# A minibinder for a RES domain-containing protein

The site on this target, a RES domain-containing protein from Niveispirillum lacus, poses a problem in two parts. A β-strand offers backbone groups for hydrogen bonding, while the helical surface beside it mixes nonpolar side chains with polar and acidic ones. A binder spanning both has to cover the nonpolar surface without leaving buried polar groups unpaired.

Target sequence: MFGNYQPRVAAANVPAGTRLYRGAWRANPCLALDDIQEPRFFSRSRETAMQYARWVPTPAPSGAPYLISAEVSHEIAVARITDVRRLVEIGWNTWPNGLNPQGWQRTLLVPLLSRMAGTAYAGYECTDNDEVLLMQPTAVMANIEVYGLPL

Starting binder, 73 residues: GEEVINKVLSYFAKDALKIEKLDESEKDNELRYVYEVEFPEDKGRKRFIKVTIILDPEDGDKVLAIKIRRYFE

No binder here has been made or tested, and all structures and binding effects are predictions.

At the start, the binder's first helix lies against target Cys30, Leu33 and Asp34, and its fourth strand pairs with the target strand from Asn143 to Gly148. Each round mutates the baseline, meaning the best binder so far.

Round 1. Leu64Gly + Ile66Leu + Arg69Tyr alters the fourth strand. Leu64 and Ile66 make backbone hydrogen bonds to target Gly148 and Val146 respectively, Ile66 also rests on target Pro29, and Arg69 hydrogen-bonds to target Asn143. With these mutations on the binder, predicted binding is down, and the baseline stays. No reliable pose emerges. Glycine and leucine favor β-structure less than the residues they replace, which may loosen the strand.

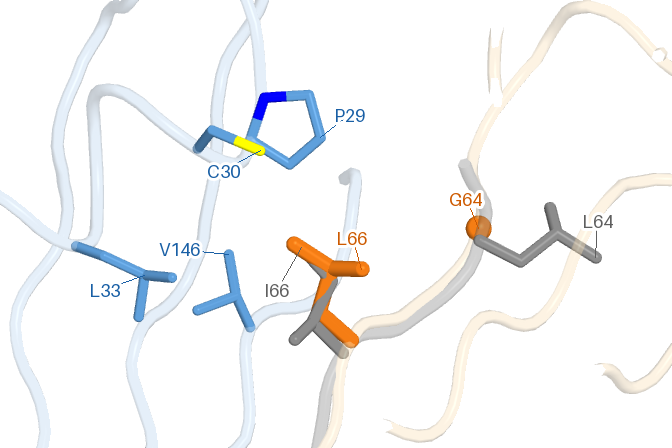
Ile66Leu and Leu64Gly, with old side chains in gray and new in orange, near target Pro29, Cys30, Leu33 and Val146 in blue. Here and below, any dashes link polar atoms that lie close in one sampled model; the discussion ignores those that don't recur across predictions.

Round 2. In Val8Phe + Ile66Lys + Arg70Leu, the outgoing residues touch target Cys30, Pro29 and the Thr138 backbone, respectively. The set is a large predicted loss for binding and is dropped. The binder cannot be placed with confidence, so a crowded helix, a buried charge and a missing hydrogen bond all remain possible causes.

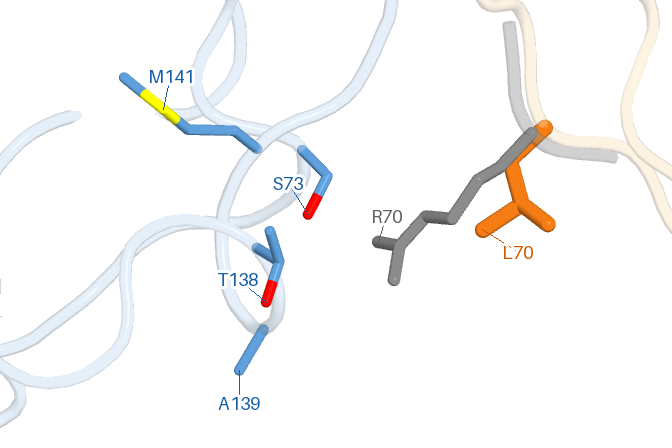
Arg70Leu, laid onto the earlier design's pose, near target Ser73, Thr138, Ala139 and Met141.

Round 3. Lys7Glu + Tyr11Asp + Lys67Glu replaces two helix residues that lie on target Cys30, with Tyr11 also reaching target Asp34, and a strand lysine beside target Glu145. For this binder, modelled association is strongly disfavored relative to the baseline. Its pose is uncertain, but repulsion is a reasonable inference, since all three new carboxylates enter a face that meets acidic target residues.

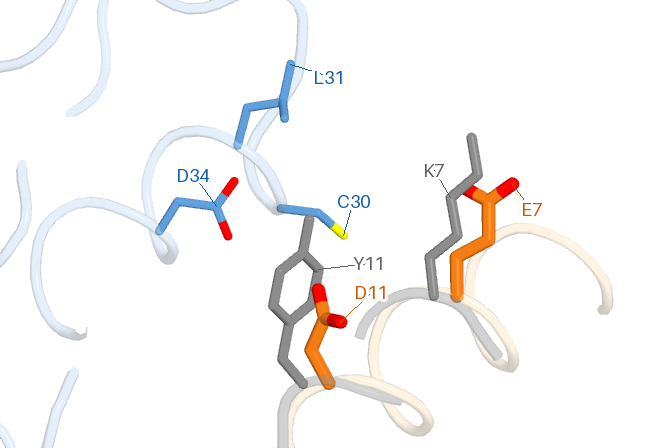
Tyr11Asp and Lys7Glu, laid onto the earlier design's pose, with target Cys30, Leu31 and Asp34.

Round 4. Lys7Glu + Phe12Trp + Lys67Met changes the side chains that meet target Cys30, Leu33 and Glu145, in that order. After these mutations, predicted affinity is much lower, and the baseline stands. There is no dependable pose to inspect. Removing two positive charges may weaken attraction to the target, and tryptophan may not fit the phenylalanine's space.

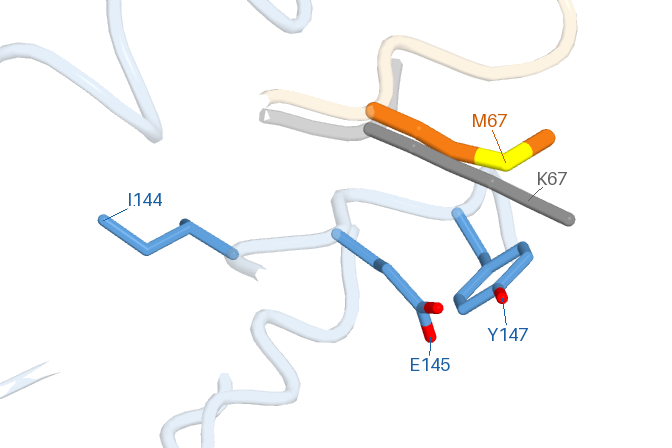
Lys67Met beside target Ile144, Glu145 and Tyr147.

Round 5. Lys27Glu + Arg70Lys combines a first-strand position that has no stable target contact with the arginine that hydrogen-bonds to the backbone of target Thr138. With this pair on the binder, computed binding is up, and the variant becomes the baseline. Lys70 keeps that bond and adds one to the backbone of target Met141, while Glu27 stays out of contact. The compact ammonium group may suit these carbonyls better than a flat guanidinium, although neither mutation is tested alone.

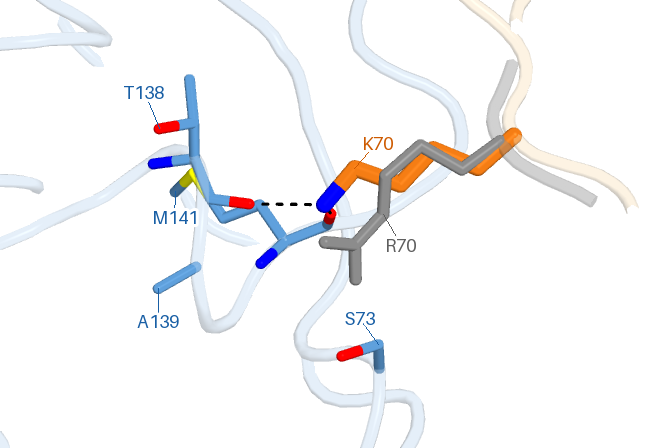
Arg70Lys with target Ser73, Thr138, Ala139 and Met141.

Round 6. Lys50Glu + Asp59Asn + Lys62Asn affects one third-strand residue and two loop residues, none in lasting contact with the target. The combination is a large predicted loss and is not kept. The new side chains also stay off the target. Elsewhere, binder Ile66 gains packing against target Pro29, but Ile68 loses its packing on target Ile144, and Arg69 its hydrogen bond to target Asn143. An indirect shift of the pairing strand may be responsible.

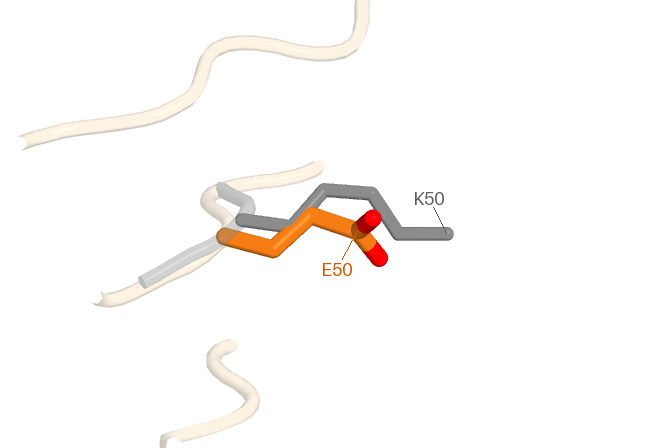
Lys50Glu, with no target residue close enough to draw.

Round 7. Glu38Gln + Phe39His changes the end of the binder's second strand and the following loop, where neither residue holds a target contact. Predicted association is about on par with the baseline, which is retained. Gln38 and His39 form no steady contacts either, consistent with their position outside the interface.

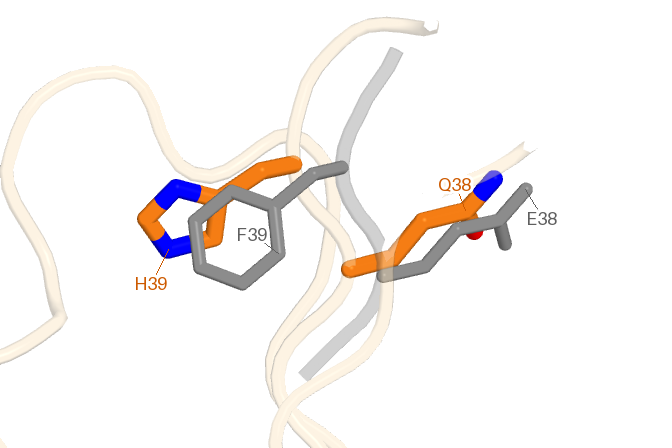
Glu38Gln and Phe39His, with no target residue within drawing range.

Round 8. Glu38Gln + Phe39His + Lys62Asn repeats that pair and adds a mutation at a loop lysine that also lacks a stable target contact. After these mutations, predicted affinity is much higher, and all three enter the baseline. None of the new residues engages the target, yet the interface rearranges. Binder Glu3 and Val4 now lie against target Cys30, and Lys7 hydrogen-bonds to its backbone. Binder Tyr11 leaves that cysteine, and Leu64 loses its backbone bond to target Gly148. Asn62 is the only difference from round 7, but it is also present in round 6, so its benefit appears to depend on the surrounding sequence. It may alter the loop leading into the fourth strand, though the contacts do not establish a mechanism.

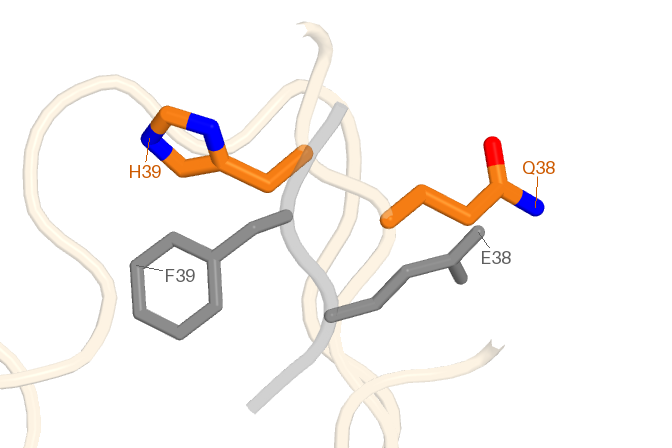
Glu38Gln and Phe39His, with the old binder laid onto the new pose and no target residue near enough to show.

Round 9. Lys7Glu + Tyr11Asn returns to the helix. In the new baseline, Lys7 lies across target Cys30, Leu33 and Asp34 and forms a salt bridge with the aspartate. Tyr11 hydrogen-bonds to the same aspartate and covers target Leu33, Ile36, Gln37 and Thr138. With this pair on the binder, predicted binding is sharply down, and the baseline holds. Glu7 retains some packing but brings a like charge close to target Asp34. Asn11 hydrogen-bonds to target Gln37 and Thr138 while giving up Leu33 and Asp34, and binder Glu3 comes off target Cys30. The new bonds probably cannot repay the charge reversal and the missing ring.

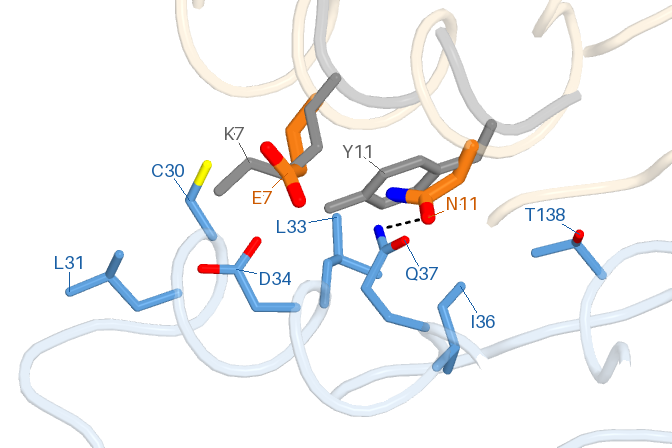
Tyr11Asn and Lys7Glu facing target Cys30, Leu33, Asp34, Ile36, Gln37 and Thr138.

Round 10. Lys7Met + Tyr11Gln puts neutral side chains in place of the same two partners of target Asp34. This is a large computed loss for binding and is discarded. Met7 covers the same three target residues as lysine, without the salt bridge or hydrogen bond. Gln11 bonds to the backbone of target Leu33 and touches target Gln37 and Thr138. Binder Phe12 loses target Ile36, while Lys67 gains contact with target Glu145. Avoiding repulsion is apparently not enough, which suggests that the positive charge, the aromatic ring or both contribute.

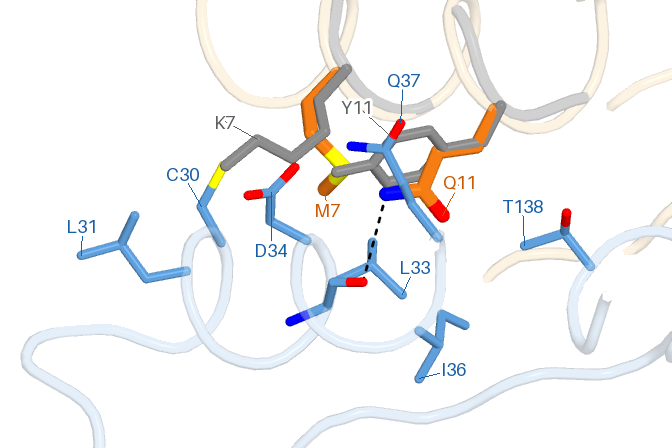
Tyr11Gln and Lys7Met facing target Cys30, Leu33, Asp34, Ile36, Gln37 and Thr138.

Round 11. Lys7Thr + Arg69Gln replaces the salt-bridging lysine and an arginine that now only grazes target Ala142 and Asn143. For this variant, modelled association is disfavored relative to the baseline. Thr7 touches target Cys30 and Leu33 but does not reach Asp34, and Gln69 remains marginal. The lysine's lost polar contacts are the likelier cause, although removing the arginine's charge could also matter.

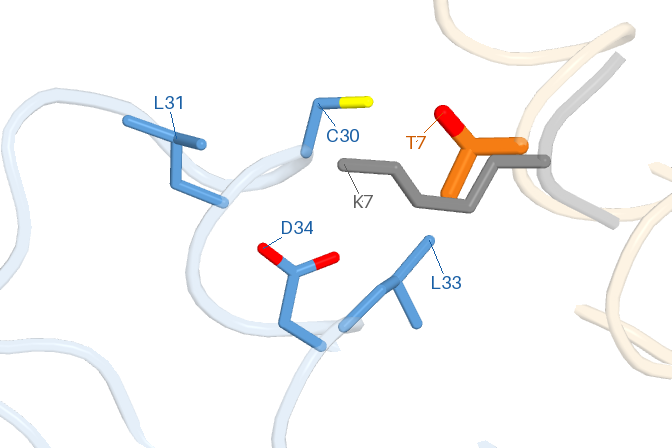
Lys7Thr near target Cys30, Leu31, Leu33 and Asp34.

Round 12. Phe12Asn + Ala65Asp + Ile66Asn makes three nonpolar positions polar. Phe12 sits against target Ile36, Thr138 and Ile144, Ala65 against target Tyr147, and Ile66 against target Pro29. After the change, expected affinity is far lower, and the baseline stays. No trustworthy pose is found. Polar groups are costly to strip of water, and these largely nonpolar surfaces probably offer little in return.

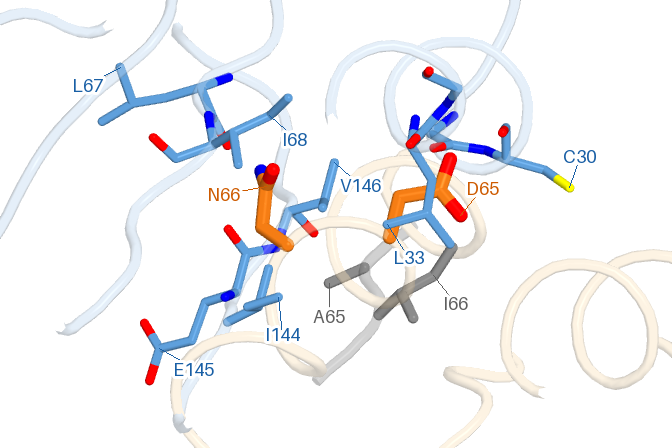
Ile66Asn and Ala65Asp, laid onto the earlier design's pose, with target residues including Pro29, Leu33, Ile144, Glu145 and Val146.

Round 13. Leu64Glu + Ile68Val alters two fourth-strand residues. Leu64 only brushes target Pro29 and Val146 through Gly148, whereas Ile68 presses on target Leu33 and pairs with the backbone of target Ile144. With these mutations on the binder, predicted binding is down, and neither is kept. Glu64 stays peripheral. Val68 makes backbone bonds to target Asn143 and Ile144 but loses Leu33, which binder Ile66 now touches, and binder Lys67 picks up target Glu145. The shorter side chain may fill the interface less well, or the added acid may be unfavorable.

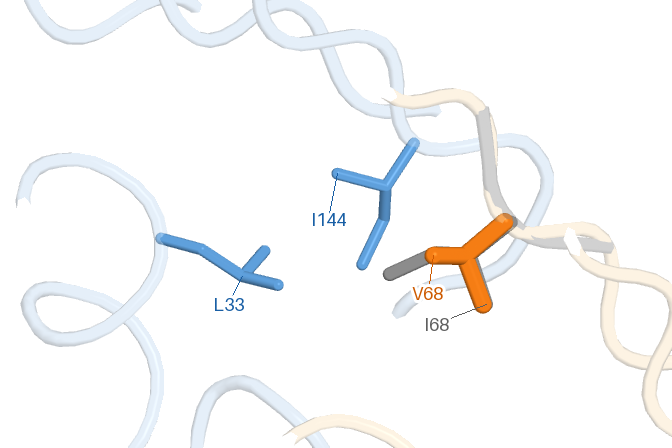
Ile68Val with target Leu33 and Ile144.

Round 14. Phe12Leu + Ile66Ser + Lys70Ile changes the ring that spans target Ile36 and Ile144, the isoleucine on target Pro29, and the lysine bonded to target Thr138. The set is a large predicted loss for binding and is set aside. The pose is unresolved. The first two mutations reduce nonpolar bulk and the third removes a side-chain hydrogen-bond donor, so any of them could contribute.

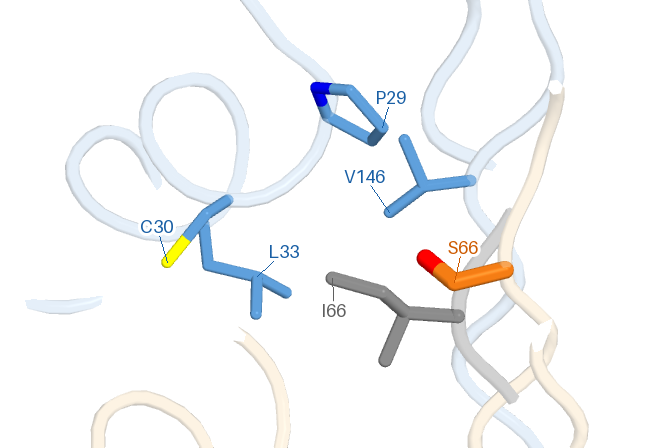
Ile66Ser near target Pro29, Cys30, Leu33 and Val146.

Round 15. Phe12Tyr + Ile66Leu adds a hydroxyl to the ring on target Ile36, Thr138 and Ile144, and moves the branch point of the side chain on target Pro29. Association is predicted to be less favorable than for the baseline, which remains. Leu66 preserves the isoleucine's contacts. Tyr12 gains a hydrogen bond to the backbone of target Met141 but loses target Ile36. Binder Tyr11 also stops packing against target Asp34, and Lys70 loses its bond to target Thr138. Accommodating the hydroxyl may disturb these neighbors, though leucine's weaker strand preference is another candidate.

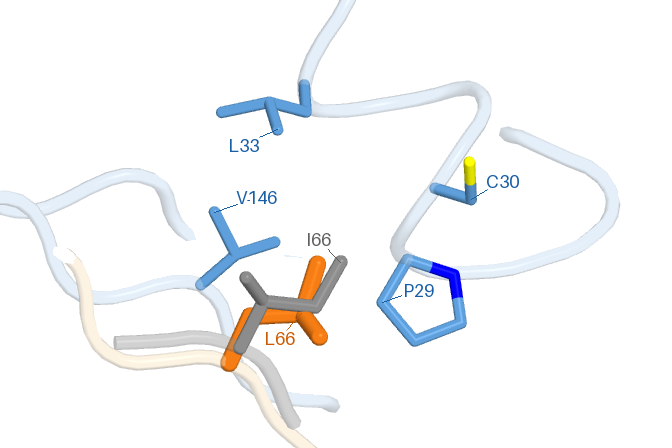
Ile66Leu near target Pro29, Cys30, Leu33 and Val146.

Round 16. Tyr11Asp + Lys67Glu + Lys70Val replaces the tyrosine bonded to target Asp34, a lysine that skims target Ile144 and Glu145, and the lysine bonded to target Thr138. After these mutations, computed affinity is much lower, and the baseline is unchanged. The binder has no well-defined placement. As in round 3, new acids near target Asp34 and Glu145 suggest repulsion, here accompanied by the loss of the ammonium group at position 70.

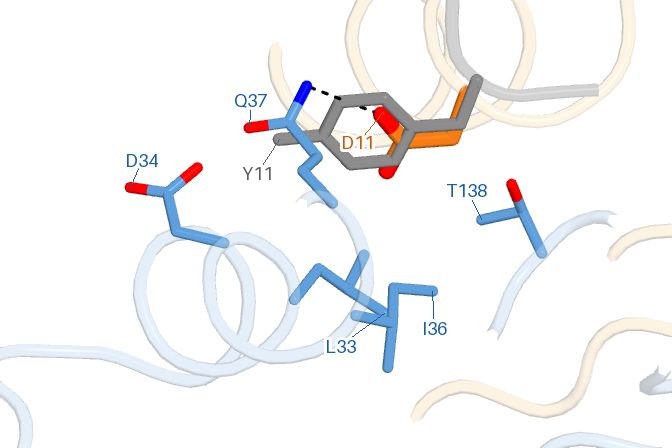
Tyr11Asp with target Leu33, Asp34, Ile36, Gln37 and Thr138.

The best design overall is the round 8 binder, which carries Lys27Glu + Glu38Gln + Phe39His + Lys62Asn + Arg70Lys. It is predicted to bind far better than the start, and its interface is modelled with confidence.

Final sequence: GEEVINKVLSYFAKDALKIEKLDESEEDNELRYVYEVQHPEDKGRKRFIKVTIILDPEDGDNVLAIKIRKYFE

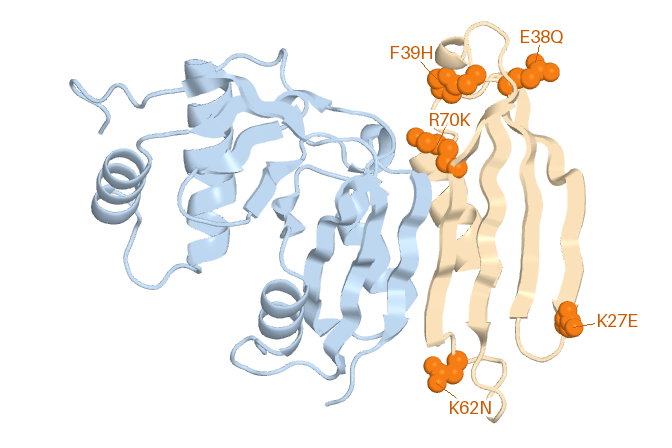
The whole final complex, with the target in pale blue, the binder in pale orange and the side chains that differ from the start as orange spheres.

The predictions favor a binder that pairs one strand with the target's strand and lays a helix over the neighboring surface. On the helix, they favor lysine at position 7 opposite target Asp34, tyrosine at 11 for broad packing and a hydrogen bond to that aspartate, and phenylalanine at 12 against target Ile36 and Ile144. Binder Glu3 and Val4 extend the contact over target Cys30.

Along the strand and its preceding loop, the favored design has nonpolar side chains: Val63 and Ile66 on target Pro29, Ala65 on target Tyr147, and Ile68 on target Leu33. Binder positions 66, 68 and 70 make backbone bonds to target Val146, Ile144 and Ala142, and lysine at 70 also donates a hydrogen bond to the backbone of target Thr138.

Because the mutations come in groups, these individual preferences are inferences. Taken together, the predictions argue against acids facing target Asp34 or Glu145, polar residues at binder position 66, and loss of the rings at 11 and 12. Even conservative swaps at 12, 66 and 68 appear only in variants with weaker predicted binding. Positions outside the interface can move predicted binding a long way in either direction and are best judged in combination.